The target is the PC4 and SFRS1-interacting protein binding, transcriptional co-activator domain (05A) from unclassified Caudoviricetes.

Target sequence: MGGRGGAGGGAGTGGGFKLPTLSGSEKQVSWAKDILTHPYDIMGSWAKSFERQADAFDKGGKGYGAAERQTADAYKAAQKRYAQEVKSLGKMFPSGMKASQVIDMKPRISDMANYIIKDEYKKRKINPLNAQKV

Starting minibinder sequence: MSLIEMLNQAKTPEDLERVIDEIGRRVPTKKARQFLEMVRRILKKKPVSLQLLIIALMFFVQDEESQ

Here is the predicted structure of the unmutated complex.
């Protein structure tokens, strides 16, 4: 994706991130796609970043990177859940969604992503107040 | 109070059930009943976030109000 940056793909799943069918102008559709895709991409990027930190700490001793690895796992799980939620949204509107409505709902899409991250943190007993914000 | 305002204020599954009931009362169509039944089924399974269902209900309500 163009200005979406080099945020890496998902944490090793390889499965495609499927977007809903979108209607509107070319610019609106592109903008709506970016809104839906950004949380997926940034969670993947965060997962890889924490995984690299964990690997680096482990070179200094067994289990030294354990906290970073737990955090990486939280973002991998959050990314997978987010993709499943977007897929479910698309299935609920099989004839399509207006891009303008997706654009208007950007804050709620971010809230959904942030909720998923905090929930994955909680499951792993990581303080959810430390979660990165989308 | 508008349906969108009620959705903006929904915080819990119980809140969402109340809004779903109100949508059913204000939009008494076969299309709405079918959509709301699907939402209720998903809400009971809780395989998705509450925020997803709020987003989906807002899309549905906005489409109905634009007709």
């Amino acid at each position: 994706m163009g200005g979406r940056g080099g945020a890496g793909g998902g944490a090793g799943t390889g499965g495609g991130f499927k977007l809903p069918t979108l209607s509107g102008s070319e610019k609106q559709v592109s903008w709506a796609k970016d809104i839906l895709t950004h949380p997926y991409d940034i969670m993947g990027s965060w997962a890889k970043s924490f995984e690299r930190q964990a690997d680096a700490f482990d070179k200094g001793g067994k289990g030294y990177g354990a906290a970073e690895r737990q955090t990486a796992d939280a973002y991998k799980a959050a990314q997978k859940r987010y993709a499943q939620e977007v897929k479910s949204l698309g299935k609920m509107f099989p004839s399509g969604m207006k891009a303008s409505q997706v654009i208007d709902m950007k804050p709620r899409i971010s809230d959904m992503a942030n909720y998923i991250i905090k929930d994955e943190y909680k499951k792993r007993k990581i303080n959810p107040l430390n979660a990165q914000k989308v | 109070m508008s349906l969108i305002e009620m959705l903006n204020q929904a915080k819990t599954p119980e809140d969402l059930e109340r809004v779903i009931d109100e949508i059913g009362r204000r939009v008494p169509t076969k299309k709405a009943r079918q959509f709301l039944e699907m939402v209720r089924r998903i809400l009971k399974k809780k395989p998705v976030s509450l925020q997803l269902l709020i987003i989906a209900l807002m899309f549905f309500v906005q489409d109905e109000e634009s007709q």

Every structure and binding outcome described here was predicted by computation rather than measured.

The first mutant, L52P, was a far poorer predicted binder than the starting design, which remained the template. Leu52, in the binder's fourth helix, had rested against target Glu85, Leu89 and Met112, and proline lost Leu89. Proline also lacks the backbone NH that a helix uses for hydrogen bonding, so it probably strained the helix as well.

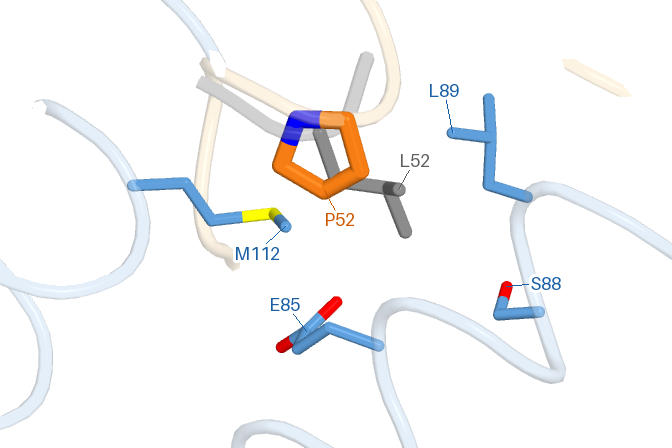
L52P beside target Glu85, Ser88, Leu89 and Met112, with the old side chain gray, the new one orange and the target's residues blue. Here and below, any dashes link polar atoms that lie close in one sampled model; the text follows the consensus of the predictions, so the two can differ.

Q51H/A56N was strongly disfavored by the calculation. In the same helix, Gln51 had lain against target Met112, and Ala56 against target Met92 and Phe93. The mutant could not be placed reliably on the target. A polar asparagine facing two hydrophobic side chains is a plausible cause, but the histidine may have contributed.

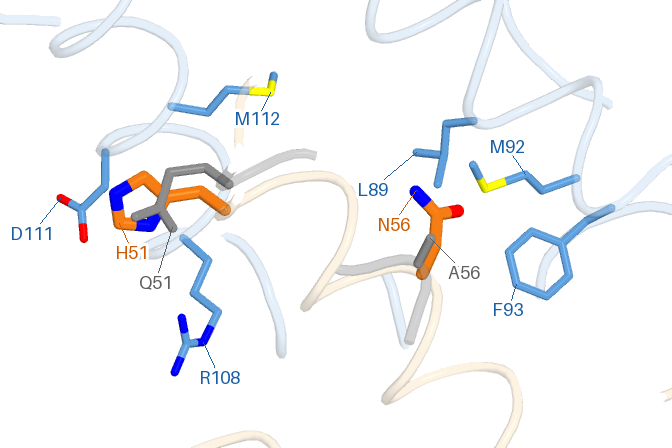
Q51H/A56N with nearby target residues, including Met92, Phe93 and Met112.

Q62E left the score essentially unchanged and was not kept. Gln62, late in the fourth helix, had hydrogen-bonded to target Gln101, whereas glutamate only grazed Gln101 and Met105. That bond therefore seemed to matter little.

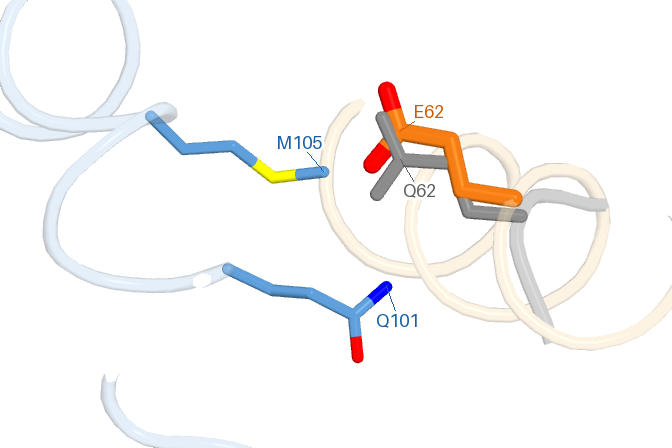
Q62E near target Gln101 and Met105.

With S49A/I55F, the modelled interface deteriorated sharply. Ser49, in the loop before the fourth helix, had hydrogen-bonded to target Glu85 through both side chain and backbone and had touched Tyr115; alanine held none of these contacts. At binder position 55, phenylalanine retained target Leu89, Arg108 and Ile109 but exchanged Met112 for Met105. Binder Ile42 also lost target Met92. Either the missing hydroxyl or the bulky ring could have been responsible.

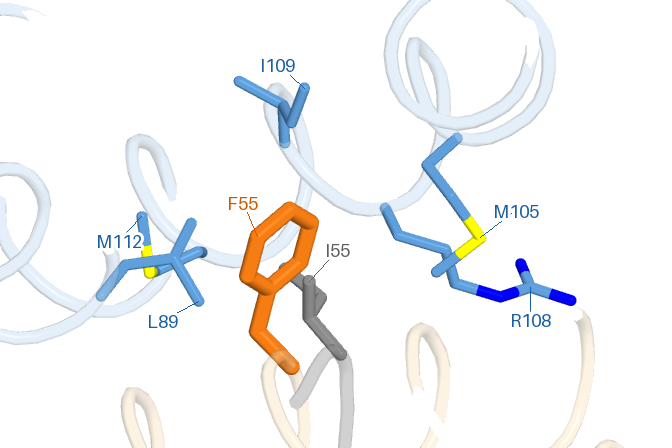
I55F among target Leu89, Met105, Arg108, Ile109 and Met112.

M38F was inferior by the score. In the binder's third helix, phenylalanine touched target Met92 just as methionine had, but Ile42, one turn along, lost its own contact with Met92. The rigid ring may have left less room for its neighbor than the flexible methionine did.

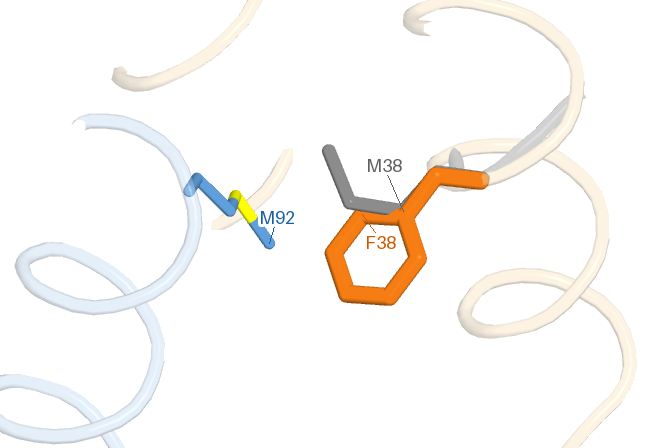
M38F beside target Met92.

The calculation heavily disfavored L7N/F59E. Leu7, in the binder's first helix, had made no lasting contact with the target, while Phe59, in the fourth, had nestled among target Phe93, Met97, Gln101, Val102 and Met105. No dependable binding mode emerged for the mutant. Burying a charge in this largely nonpolar patch would be costly, although L7N might also have disturbed the binder's fold.

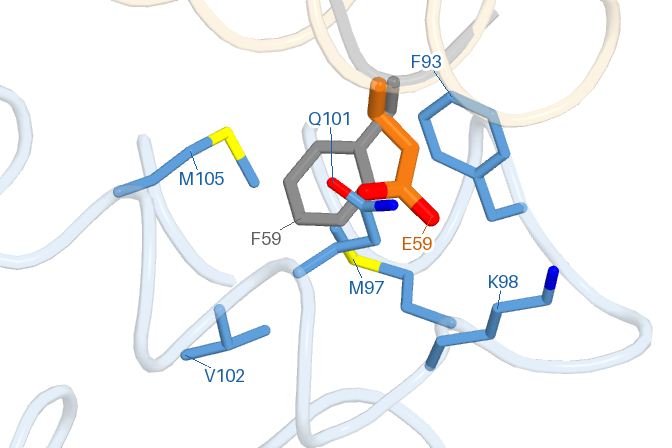
F59E with surrounding target residues, including Phe93, Met97, Val102 and Met105.

A56R gave a much poorer predicted binder. Alanine's methyl group had fitted against target Met92 and Phe93, and with arginine the binder's position became uncertain. Taken with the earlier asparagine mutant, this suggested a tight, hydrophobic site that suits a small nonpolar residue.

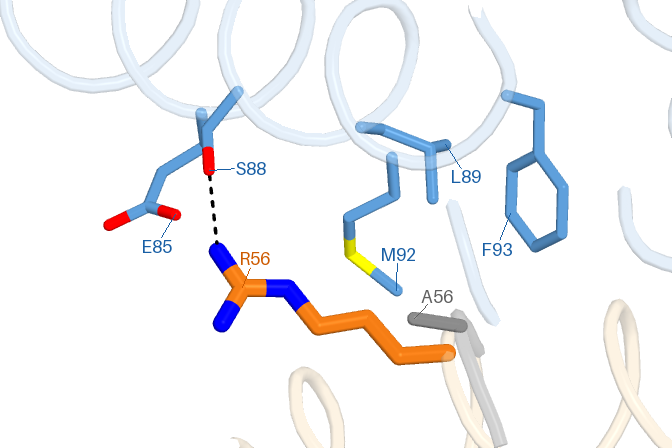
A56R near target Leu89, Met92 and Phe93.

For I55E/Q62F, the result was far inferior by the score, and no trustworthy arrangement of the complex was found. Binder Ile55 had been seated among target Leu89, Arg108, Ile109 and Met112, and Gln62 had bonded to target Gln101. Even with Arg108 nearby, glutamate probably could not replace isoleucine's hydrophobic packing, though the pairing left its share of the loss unresolved.

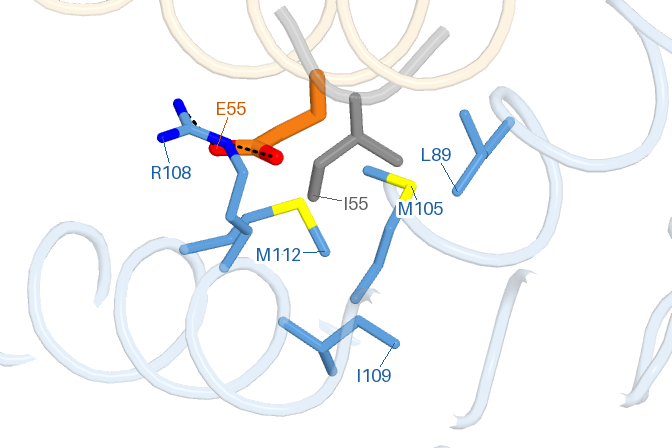
I55E among target Leu89, Met105, Arg108, Ile109 and Met112.

With N8D/Q62K, the modelled interface improved, and this mutant became the template. In the binder's first helix, the hydrogen bond from Asn8 to target Arg108 became a salt bridge from Asp8. Lys62 gave up the bond to target Gln101 and only brushed Gln101 and Met105. Meanwhile, target Leu89 switched partners from binder Ile55 to Phe59. The new charge pair was the likelier source of the gain, but neither change was tested alone.

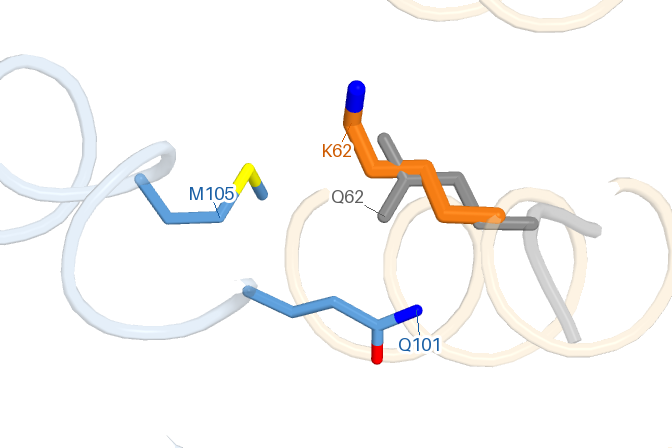
Q62K near target Gln101 and Met105.

I42A/L52N was a far poorer predicted binder than the new template. Shortening Ile42 removed its contact with target Met92. Asn52 hydrogen-bonded to the side chain and backbone of target Glu85 and still touched Met112, but it lost Leu89, which binder Ile55 regained. The added polar bonds apparently could not repay the hydrophobic packing lost at the two positions.

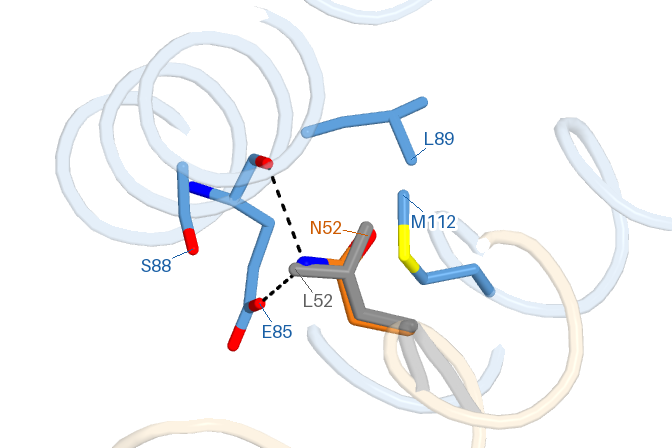
L52N beside target Glu85, Ser88, Leu89 and Met112.

I42E/L52F was disfavored by the calculation. Glu42 made no stable contact in place of isoleucine's with target Met92. Phe52 kept target Glu85 and Leu89 and reached Ser88 and Met92, but left Met112. Binder Ser49 lost its backbone bond to Glu85, and target Phe93 met binder Phe60 while losing Ala56. The larger ring may have shifted the helix, though its effect could not be separated from that of the glutamate.

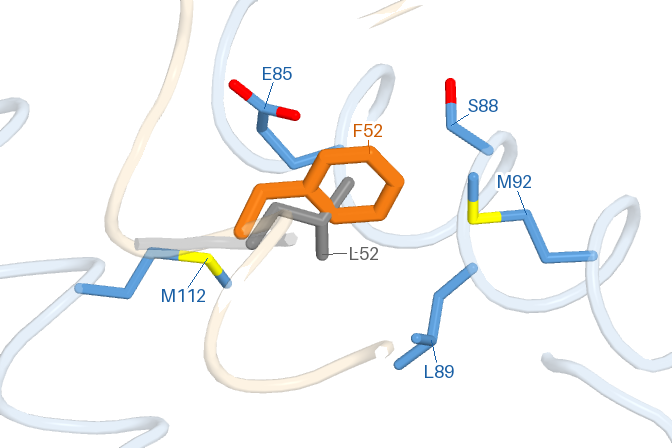
L52F among target Glu85, Ser88, Leu89, Met92 and Met112.

F59I proved superior by the score and was carried into the template. Isoleucine retained target Phe93, Gln101 and Met105 while giving up Leu89, Met97 and Val102, so the contacts alone did not explain the gain. A more compact side chain that, unlike glutamate, stayed hydrophobic may have let the helix settle more comfortably.

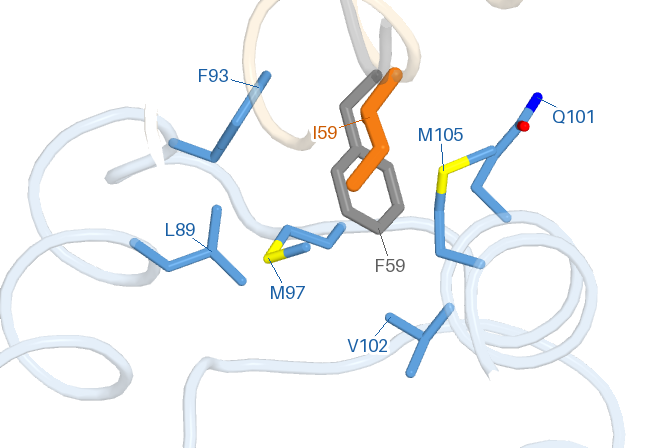
F59I with target Leu89, Phe93, Met97, Gln101, Val102 and Met105.

The modelled interface deteriorated greatly with F35H/F60N. Phe35, in the binder's third helix, had leaned on target Phe93, and histidine did not sustain that contact. In the fourth helix, Asn60 lay against Phe93, which Phe60 had only skimmed. Binder Ser49 picked up target Tyr115, but Ala56 lost Met92. Making both residues more polar probably weakened the hydrophobic cover over Phe93, or the binder's own core.

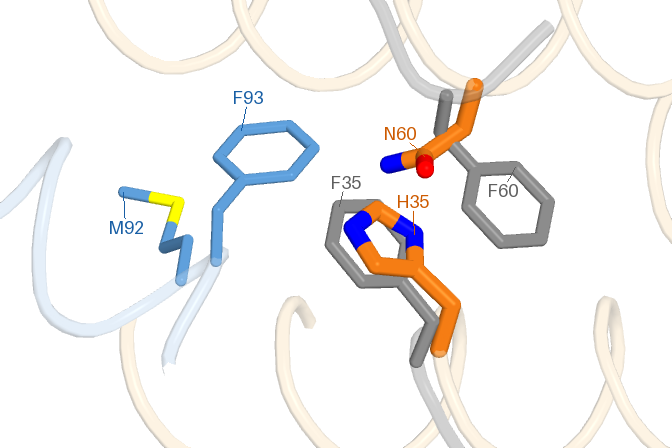
F35H/F60N near target Met92 and Phe93.

D15E was neither favored nor disfavored by the calculation, and the template stood. Neither residue at this position in the binder's second helix engaged the target, and the charge was conserved, so little effect was to be expected.

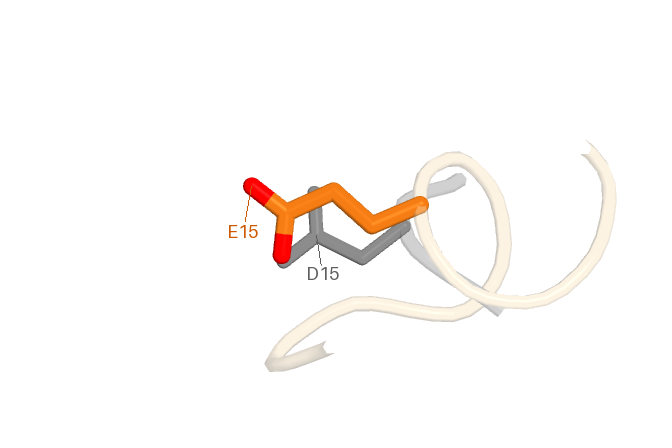
D15E, with no target residue close enough to be drawn.

M38F/I55A was markedly inferior by the score, and its placement on the target was unreliable. Binder Met38 had touched target Met92, while Ile55 in this template lay against target Met105, Arg108, Ile109 and Met112. M38F alone had been less damaging in the earlier template, suggesting that alanine added to the loss by leaving a cavity.

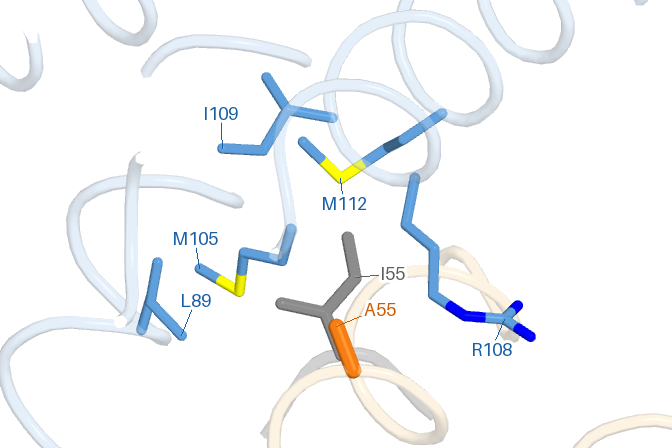
I55A among target Leu89, Met105, Arg108, Ile109 and Met112.

P47K/D63E was a better predicted binder and became the template. Neither proline nor lysine at binder loop position 47 held a contact with the target. In the fourth helix, Asp63 had formed a salt bridge with target Lys98 and a hydrogen bond with Gln101. Glu63 dropped the hydrogen bond but kept the salt bridge and also lay along Lys98. Its extra methylene may have improved that pairing, although a more flexible loop could also have helped.

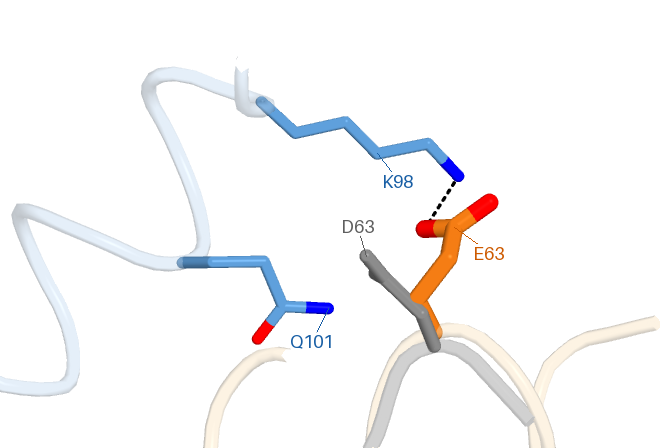
D63E near target Lys98 and Gln101.

This mutant was the best overall. Carrying N8D/P47K/F59I/Q62K/D63E, it was a far better predicted binder than the starting design, and its interface was modelled with confidence.

Final sequence: MSLIEMLDQAKTPEDLERVIDEIGRRVPTKKARQFLEMVRRILKKKKVSLQLLIIALMIFVKEEESQ

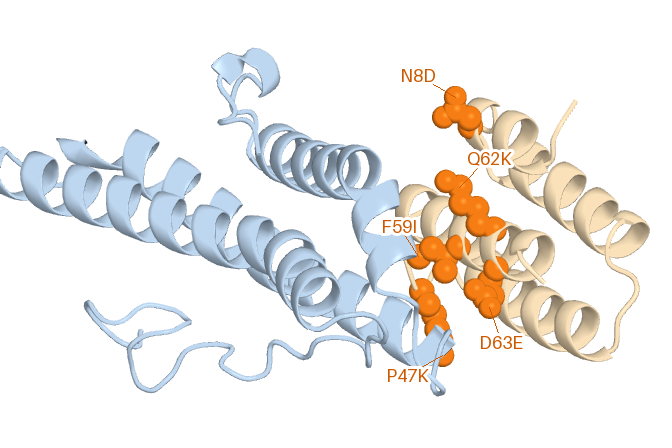
The final complex, with the target pale blue, the binder pale orange and the side chains that differ from the start shown as orange spheres.

For this target, the predictions favored a hydrophobic helix face laid against its Leu89, Met92, Phe93, Met105, Ile109 and Met112. On the binder, that meant medium-sized aliphatic residues at Leu52, Ile55 and Ile59 and a small one at Ala56, supported by Phe35, Met38 and Ile42 from the adjacent helix. Around this core, the favored designs paired acidic binder residues with the target's basic ones, Asp8 with Arg108 and Glu63 with Lys98, and kept Ser49 hydrogen-bonded to target Glu85. Binder positions 15 and 62 tolerated glutamate. The calculations argued against proline in the binding helix, polar or charged residues in the core, new aromatic bulk at 38, 52 or 55, and trimming Ile42 or Ile55 to alanine, although many of these changes were seen only in pairs.